Designing a Minibinder for NusB

The target is NusB, a transcription antitermination protein from Gammaproteobacteria.

Target sequence: MNTVTESSDSGSADRPPRDQASAARGGRKQRPRSTPEQRARHARSVARRRAMQALYSWQLTGDDPKNILLAFREEDEHAKADPEYFREILMGVTGAHEELDARMQPWLGRELDQLDPVEHALLWVGQWELAERFELPYRVVINEAVELAKRFGAEQSHRYVNGVLDRLASELRASEIRR

Starting binder, a 73-residue miniprotein: DALDEIKAYIDFVLDNYDLTPRDRIRLRREYKKAVEFSRESTDPLDVEFQHRALLARVLKVLRRWRRRRRRRR

The two are predicted to dock like this:
Amino acid sequence: MNTVTESSDSGSADRPPRDQASAARGGRKQRPRSTPEQRARHARSVARRRAMQALYSWQLTGDDPKNILLAFREEDEHAKADPEYFREILMGVTGAHEELDARMQPWLGRELDQLDPVEHALLWVGQWELAERFELPYRVVINEAVELAKRFGAEQSHRYVNGVLDRLASELRASEIRR
Amino acid sequence: DALDEIKAYIDFVLDNYDLTPRDRIRLRREYKKAVEFSRESTDPLDVEFQHRALLARVLKVLRRWRRRRRRRR
């Protein structure tokens, strides 16, 4: 059956997201509102950002990851984060952090304890996604981590994160890269 | 607010510690980035996180300064 949003079935071109309704079309229909797929991608992007922030806290406090999970969910009640994806990243990374560190260490060029905690968190998340989320193209994984490094990292963190994850992708996604 | 307090601390560090030119430039750039971030961001959790990360980086600069003093023997 038709939905309320589709009841008009205008057939107008879609794709650009819609902004405020009163955007005064200047004579044309402007972009439609975001699609469910766009909202889902945004929710995962927010979840990735929150997981990086939670992993930063975990490095500094050493608290039980389950307590960190609950604290972040409580503070983020109005956020649009995908809560299951956030949980999967946080619990997956903390549960496997020794393996993740061991695999990345040859490419770090420094000791683990010299990593900026934002860099370390982003390397964990990126490596975890490369290994566990094969449905995400490796370039997407790297680009998302680099963008967070630009926003939250130190001045050169994005270049560093990009270089390390590129080497990890050569190992973890060799078949995808050879295409 | 918290950003004003961090600014005051950075200014104090710049005035009272003999930092390398690279570290002086780094602190000024990090503060400028934080100001732009706070102006543009609407997510208070992101802003709070960014401020905590900025302060931690200032403290790391001070730890580097202390190590350099100890090696001048």
């Amino acid at each position: 059956m038709n939905t309320v949003t589709e009841s008009s079935d205008s057939g107008s071109a879609d794709r650009p997201p819609r902004d405020q309704a009163s955007a005064a079309r200047g004579g044309r229909k402007q972009r439609p509102r975001s699609t469910p797929e766009q909202r889902a991608r945004h929710a995962r992007s927010v979840a990735r950002r929150r997981a990086m922030q939670a992993l930063y806290s975990w490095q500094l406090t050493g608290d039980d990851p389950k307590n960190i999970l609950l604290a972040f969910r409580e503070e983020d009640e109005h956020a649009k984060a995908d809560p299951e994806y956030f949980r999967e990243i946080l619990m997956g990374v903390t549960g496997a952090h020794e393996e993740l560190d061991a695999r990345m260490q040859p490419w770090l060029g420094r000791e683990l304890d010299q990593l900026d905690p934002v860099e370390h968190a982003l390397l964990w998340v990126g490596q975890w996604e490369l290994a566990e989320r094969f449905e995400l193209p490796y370039r997407v994984v790297i680009n998302e981590a680099v963008e967070l490094a630009k926003r939250f990292g130190a001045e050169q963190s994005h270049r560093y994160v990009n270089g390390v994850l590129d080497r990890l992708a050569s190992e973890l996604r060799a078949s995808e890269i050879r295409r | 607010d918290a950003l004003d307090e961090i600014k005051a601390y950075i200014d104090f560090v710049l005035d009272n510690y003999d930092l390398t030119p690279r570290d002086r430039i780094r602190l000024r750039r990090e503060y400028k980035k934080a100001v732009e971030f706070s102006r543009e961001s609407t997510d208070p959790l992101d802003v709070e996180f960014q401020h905590r990360a900025l302060l931690a980086r200032v403290l790391k600069v001070l730890r580097r300064w202390r190590r350099r003093r100890r090696r001048r023997r």

The site on NusB combines helical surface, including Arg49, Arg50, Tyr56, Arg151 and Phe152, with loops carrying Glu75, Asp116 and Glu155. The binder faces it mainly with its second and third helices. All structures and binding outcomes here are computed, not measured in a laboratory.

Each variant is made from, and compared with, the best design so far, called the current lead. Changed residues always belong to the binder.

Q: Glu30, in the second helix, hydrogen-bonds to the backbone of target Glu155. What follows from changing Glu30 to Lys?

A: Predicted affinity decreases. Lys30 only grazes target Phe152, the binder shifts, and its Arg29 and Lys33 lose contacts. Lysine cannot accept a hydrogen bond as glutamate does, which may unsettle this edge. The starting design remains the current lead.

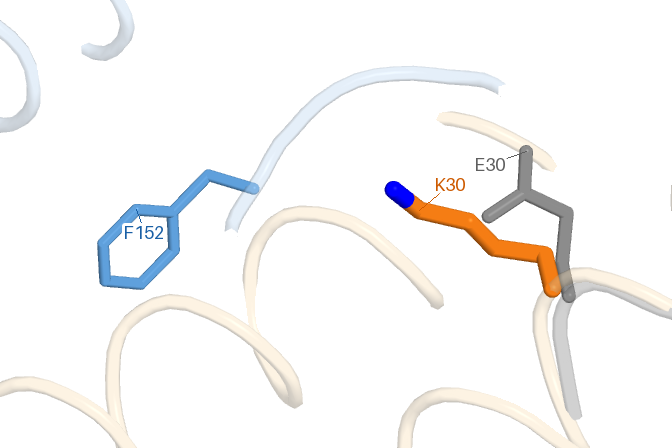
Glu30 to Lys near target Phe152, with the old side chain gray, the new one orange and target residues blue. Dashes in these pictures mark polar contacts in a single prediction; the description keeps to bonds found in a majority of the models.

Q: Arg57, in the third helix, forms a salt bridge with target Asp116, hydrogen-bonds to the Phe152 backbone and rests against Gly153 and Ala154. How does Arg57 to Leu fare?

A: Predicted binding is far weaker, and the binder cannot be placed reliably. Leucine probably lacks the reach, charge and hydrogen-bond donors this spot calls for.

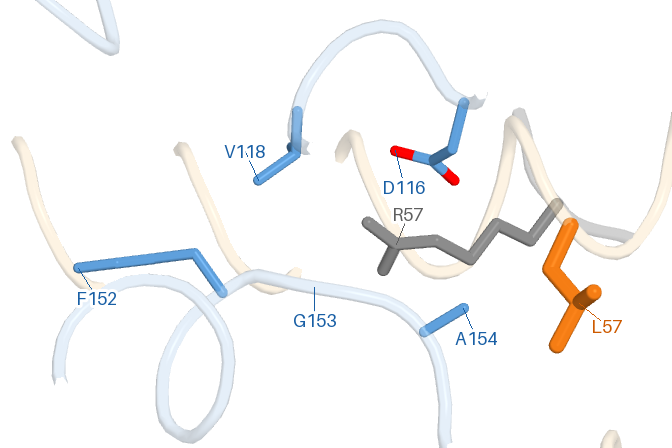
Arg57 to Leu, overlaid on the earlier pose, with target Asp116 and Phe152.

Q: Lys33 hydrogen-bonds to the backbone of target Lys150 and Gly153 and lies against Arg151. Leu45 meets target Arg50, Glu75 and Asp76, while Lys60 brushes Gln114 and Asp116. What about Lys33 to Trp, Leu45 to His and Lys60 to Tyr?

A: This is a much poorer predicted binder, with no dependable docking position. Losing Lys33's amine, well suited to backbone carbonyls, may matter, but the changes cannot be separated.

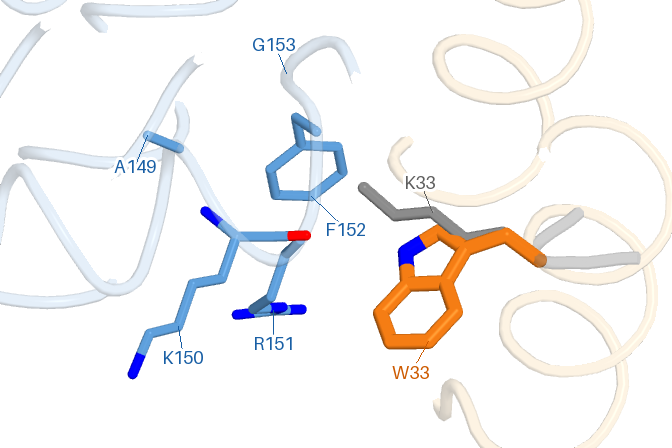
Lys33 to Trp, overlaid on the earlier pose, with target Lys150, Arg151 and Gly153.

Q: Arg29 packs and pairs charges with target Glu155. Phe49 nestles among target Met52, Gln53, Tyr56, Val118 and Phe152, and Arg57 holds Asp116. What happens with Arg29 to Lys, Phe49 to Pro and Arg57 to Lys?

A: Predicted affinity decreases sharply, and no trustworthy pose emerges. Proline is a plausible cause, since it removes the ring and tends to break helices, though it is not tested alone.

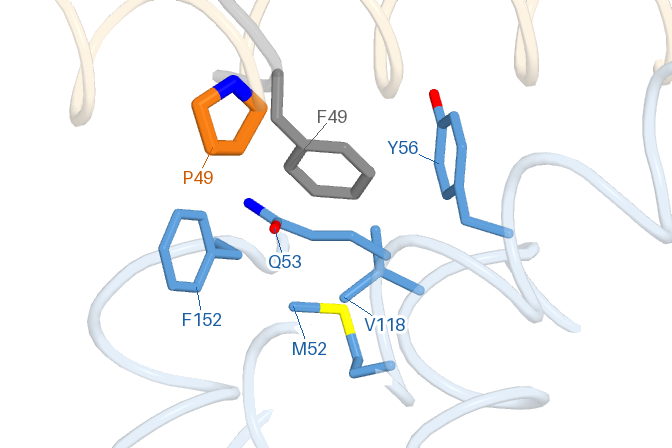
Phe49 to Pro, with target Met52, Gln53, Tyr56, Val118 and Phe152.

Q: Asp46 forms salt bridges with target Arg49, Arg50 and Arg151, hydrogen-bonds to Gln53 and touches Phe152. Arg52 skims target Tyr56, and Glu30 bonds to the Glu155 backbone. What do Glu30 to Ser, Asp46 to Arg and Arg52 to His do?

A: Predicted binding is much weaker, and the arrangement of the complex is uncertain. A positive charge among the target's arginines would likely be repelled, although the other changes may contribute.

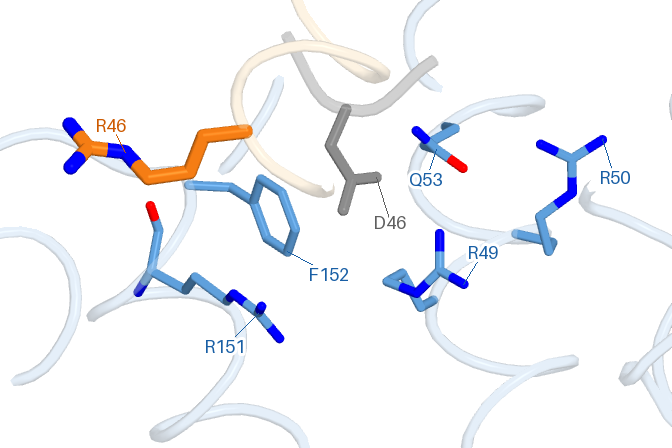
Asp46 to Arg, with target Arg49, Arg50 and Arg151.

Q: With Asp46 among those arginines, Arg52 beside target Tyr56 and Arg57 at Asp116, what comes of Asp46 to Leu, Arg52 to Ser and Arg57 to Lys?

A: The variant is a far poorer predicted binder and finds no convincing placement. Leu46 cannot form salt bridges, and lysine is shorter than arginine, so either or both could be responsible.

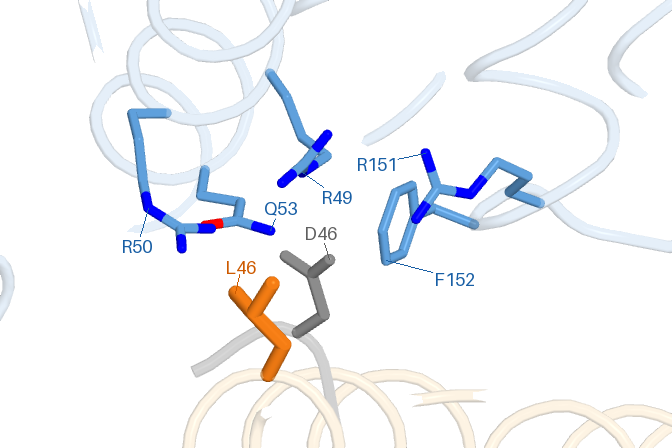
Asp46 to Leu, overlaid on the earlier pose, with target Arg49, Arg50 and Arg151.

Q: Arg29, in the second helix, has its salt bridge with target Glu155. What does Arg29 to Lys do alone?

A: Predicted affinity increases. Lys29 still lies against Glu155, but without the salt bridge. The binder shifts, losing Glu30's hydrogen bond and Lys33's packing against target Arg151, so the contacts do not explain the gain. This variant becomes the current lead.

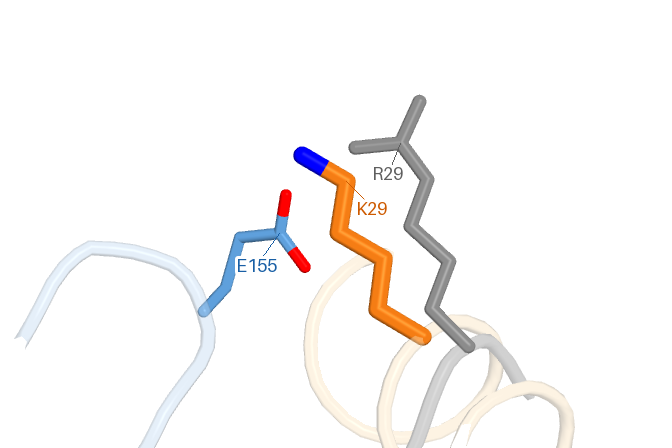
Arg29 to Lys beside target Glu155.

Q: Leu45, early in the third helix, lies against target Arg50, Glu75 and Asp76. How does Leu45 to Glu compare?

A: Predicted binding is weaker. Glu45 sits against target Glu75 and Glu77, while binder Asp43 nears Glu77 and loses its salt bridge with Arg50. Crowded negative charges probably outweigh the return of Glu30's hydrogen bond.

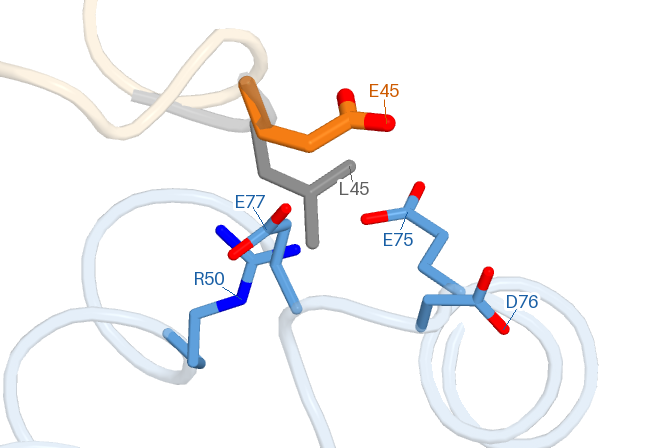
Leu45 to Glu, with target Arg50, Glu75, Asp76 and Glu77.

Q: Glu30 now just brushes target Ala154, Tyr31 has no lasting contact, and Leu45 borders the acidic loop. What about Glu30 to Asp, Tyr31 to His and Leu45 to Glu together?

A: Predicted affinity decreases greatly. Neither Asp30 nor His31 engages the target, and Glu45, despite bonding to the Asp76 backbone, crowds Glu75 and Glu77. The binder shifts, and both Asp43 and Asp46 lose target Arg50. Repulsion likely explains part of the drop.

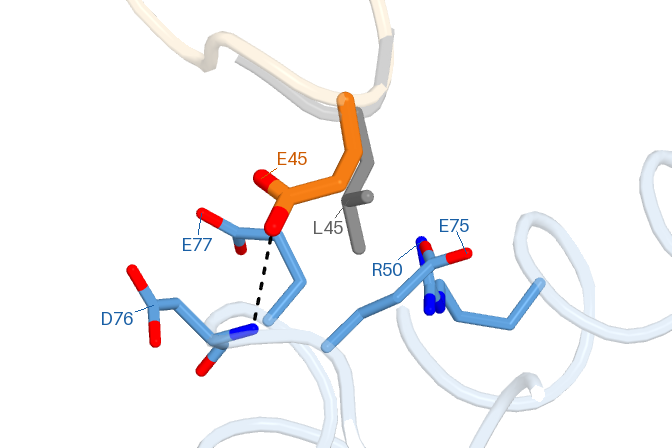
Leu45 to Glu in the combined variant, with target Arg50, Glu75 and Glu77.

Q: Ile25 and Val58 make no regular contact, whereas Arg57 links target Asp116 and Phe152. What results from Ile25 to Arg, Arg57 to Phe and Val58 to Ile?

A: It is a much poorer predicted binder. None of the new residues keeps hold of the target, and binder Ala53 leaves target Tyr56. The loss of Arg57's polar bonds is the likeliest reason.

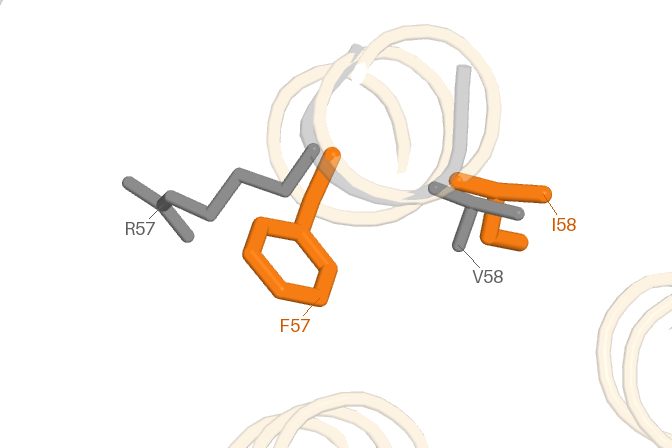
Arg57 to Phe and Val58 to Ile, with no target residue near enough to draw.

Q: Leu45 meets target Arg50 and Glu75, Asp46 the arginine cluster, and Phe49 the patch around Tyr56. How do Leu45 to Met, Asp46 to Phe and Phe49 to Met turn out?

A: Predicted binding is far weaker, with no reliable binding mode. The variant gives up both a central charge and the aromatic ring on that patch, and either loss might suffice.

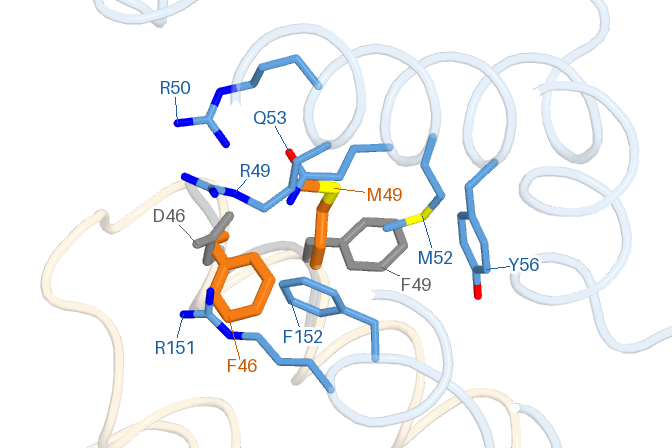
Asp46 to Phe and Phe49 to Met, overlaid on the earlier pose, with target Arg49, Arg50, Tyr56 and Phe152.

Q: Glu30 makes only glancing contact with target Ala154. What does Glu30 to Asp do by itself?

A: Predicted affinity decreases. Asp30 skims Ala154 and Glu155, the pose moves, and Lys60 gains a hydrogen bond to the backbone of target Gln114. The contacts offer no clear cause, though glutamate's longer reach and greater liking for helices may count.

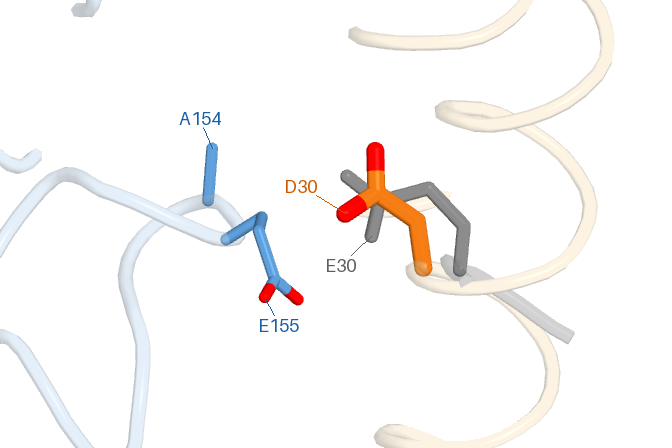
Glu30 to Asp beside target Ala154 and Glu155.

Q: Arg57 spans target Asp116 and the backbone around Phe152. What is the effect of Arg57 to Phe alone?

A: Predicted binding is much weaker. Phe57 finds no lasting partner, and the shifted binder loses Lys29's contact with target Glu155 and Ala53's with Tyr56. This change alone could account for the earlier combination containing it. As with leucine, a nonpolar side chain apparently cannot replace arginine's polar bonds.

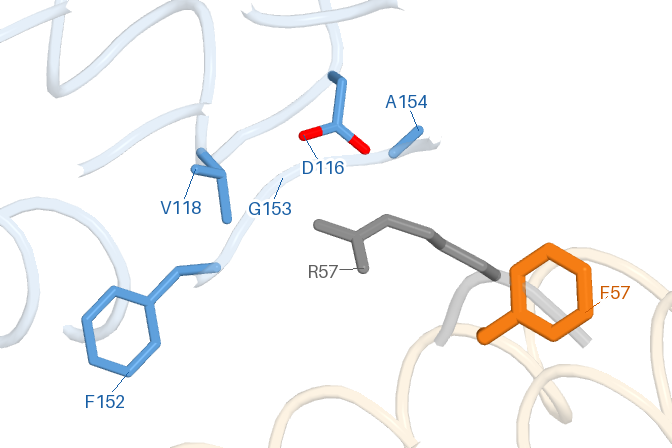
Arg57 to Phe, with target Asp116, Phe152 and Gly153.

Q: Phe37, in the second helix, rests on target Phe152. Ser41, in a loop, has no regular partner, and Ala56 grazes target Tyr56. What follows Phe37 to Met, Ser41 to Thr and Ala56 to Gly?

A: The variant is a better predicted binder and becomes the current lead. Met37 lies against target Arg151, Thr41 stays clear, and Gly56 still grazes Tyr56. Glu30 now packs against target Ala154 and Glu155 and regains its hydrogen bond, while Lys29 and Ala53 lose contacts. Flexible methionine may let the helix settle, but no single change can be credited.

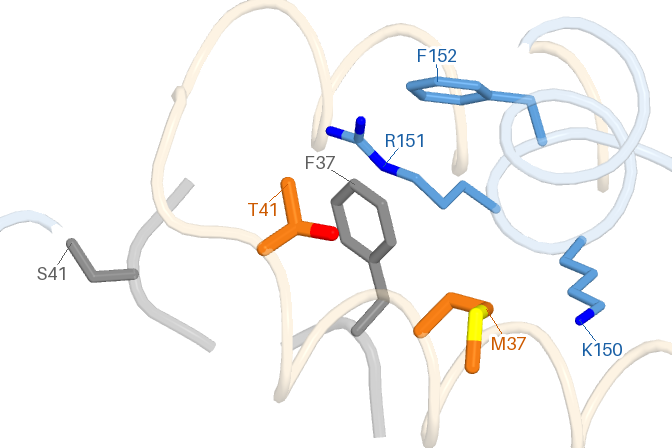
Phe37 to Met and Ser41 to Thr, with target Lys150, Arg151 and Phe152.

Q: Pro44 makes no steady contact, Phe49 fills the patch by target Met52 and Val118, and Lys60 now bonds to the Gln114 backbone. What about Pro44 to Ala, Phe49 to Trp and Lys60 to Glu?

A: Predicted affinity decreases steeply. Trp49 keeps target Gln53, Tyr56 and Phe152 and reaches Phe72, but leaves Met52 and Val118. Ala44 and Glu60 engage nothing, and Asp43 loses its salt bridge with target Arg49. The larger ring may fit less well, though Glu60's lost hydrogen bond could also matter.

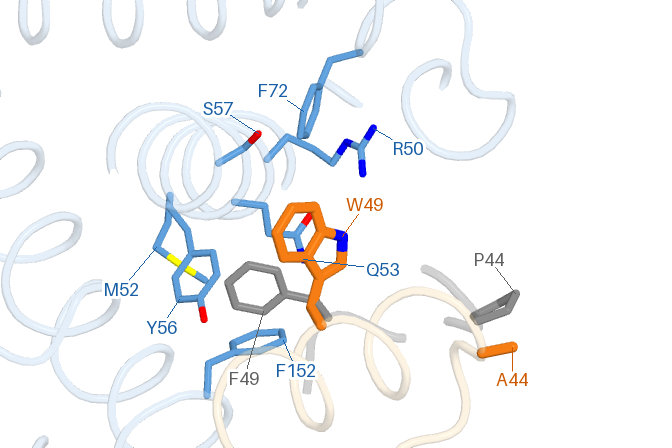
Phe49 to Trp and Pro44 to Ala, with target Met52, Tyr56, Phe72 and Phe152.

The best design overall carries Arg29 to Lys, Phe37 to Met, Ser41 to Thr and Ala56 to Gly. Its predicted binding is far stronger than the starting design's, and its interface is modelled with confidence.

Final sequence: DALDEIKAYIDFVLDNYDLTPRDRIRLRKEYKKAVEMSRETTDPLDVEFQHRALLGRVLKVLRRWRRRRRRRR

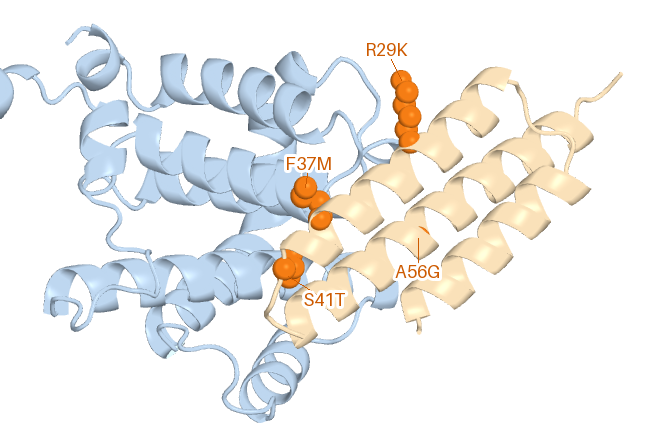
The final complex, with the target pale blue, the binder pale orange and side chains that differ from the start as orange spheres.

The predictions favor a binder with aspartates at 43 and 46 facing the target's arginines, phenylalanine at 49 on the largely hydrophobic patch around target Tyr56, and arginine at 57 joining target Asp116 to the Phe152 backbone. Of these, only Arg57 is tested alone. At the edges, they favor lysine at 29, glutamate at 30, lysines at 33 and 60 for backbone hydrogen bonds, and uncharged leucine at 45. Met37, Thr41 and Gly56 are supported only as a group.

The predictions argue against a nonpolar residue at 57, an acid at 45 beside the target's acidic loop, and lysine or aspartate at 30. Replacing Asp46 or Phe49 also looks risky, since every combination that does so is a far poorer predicted binder.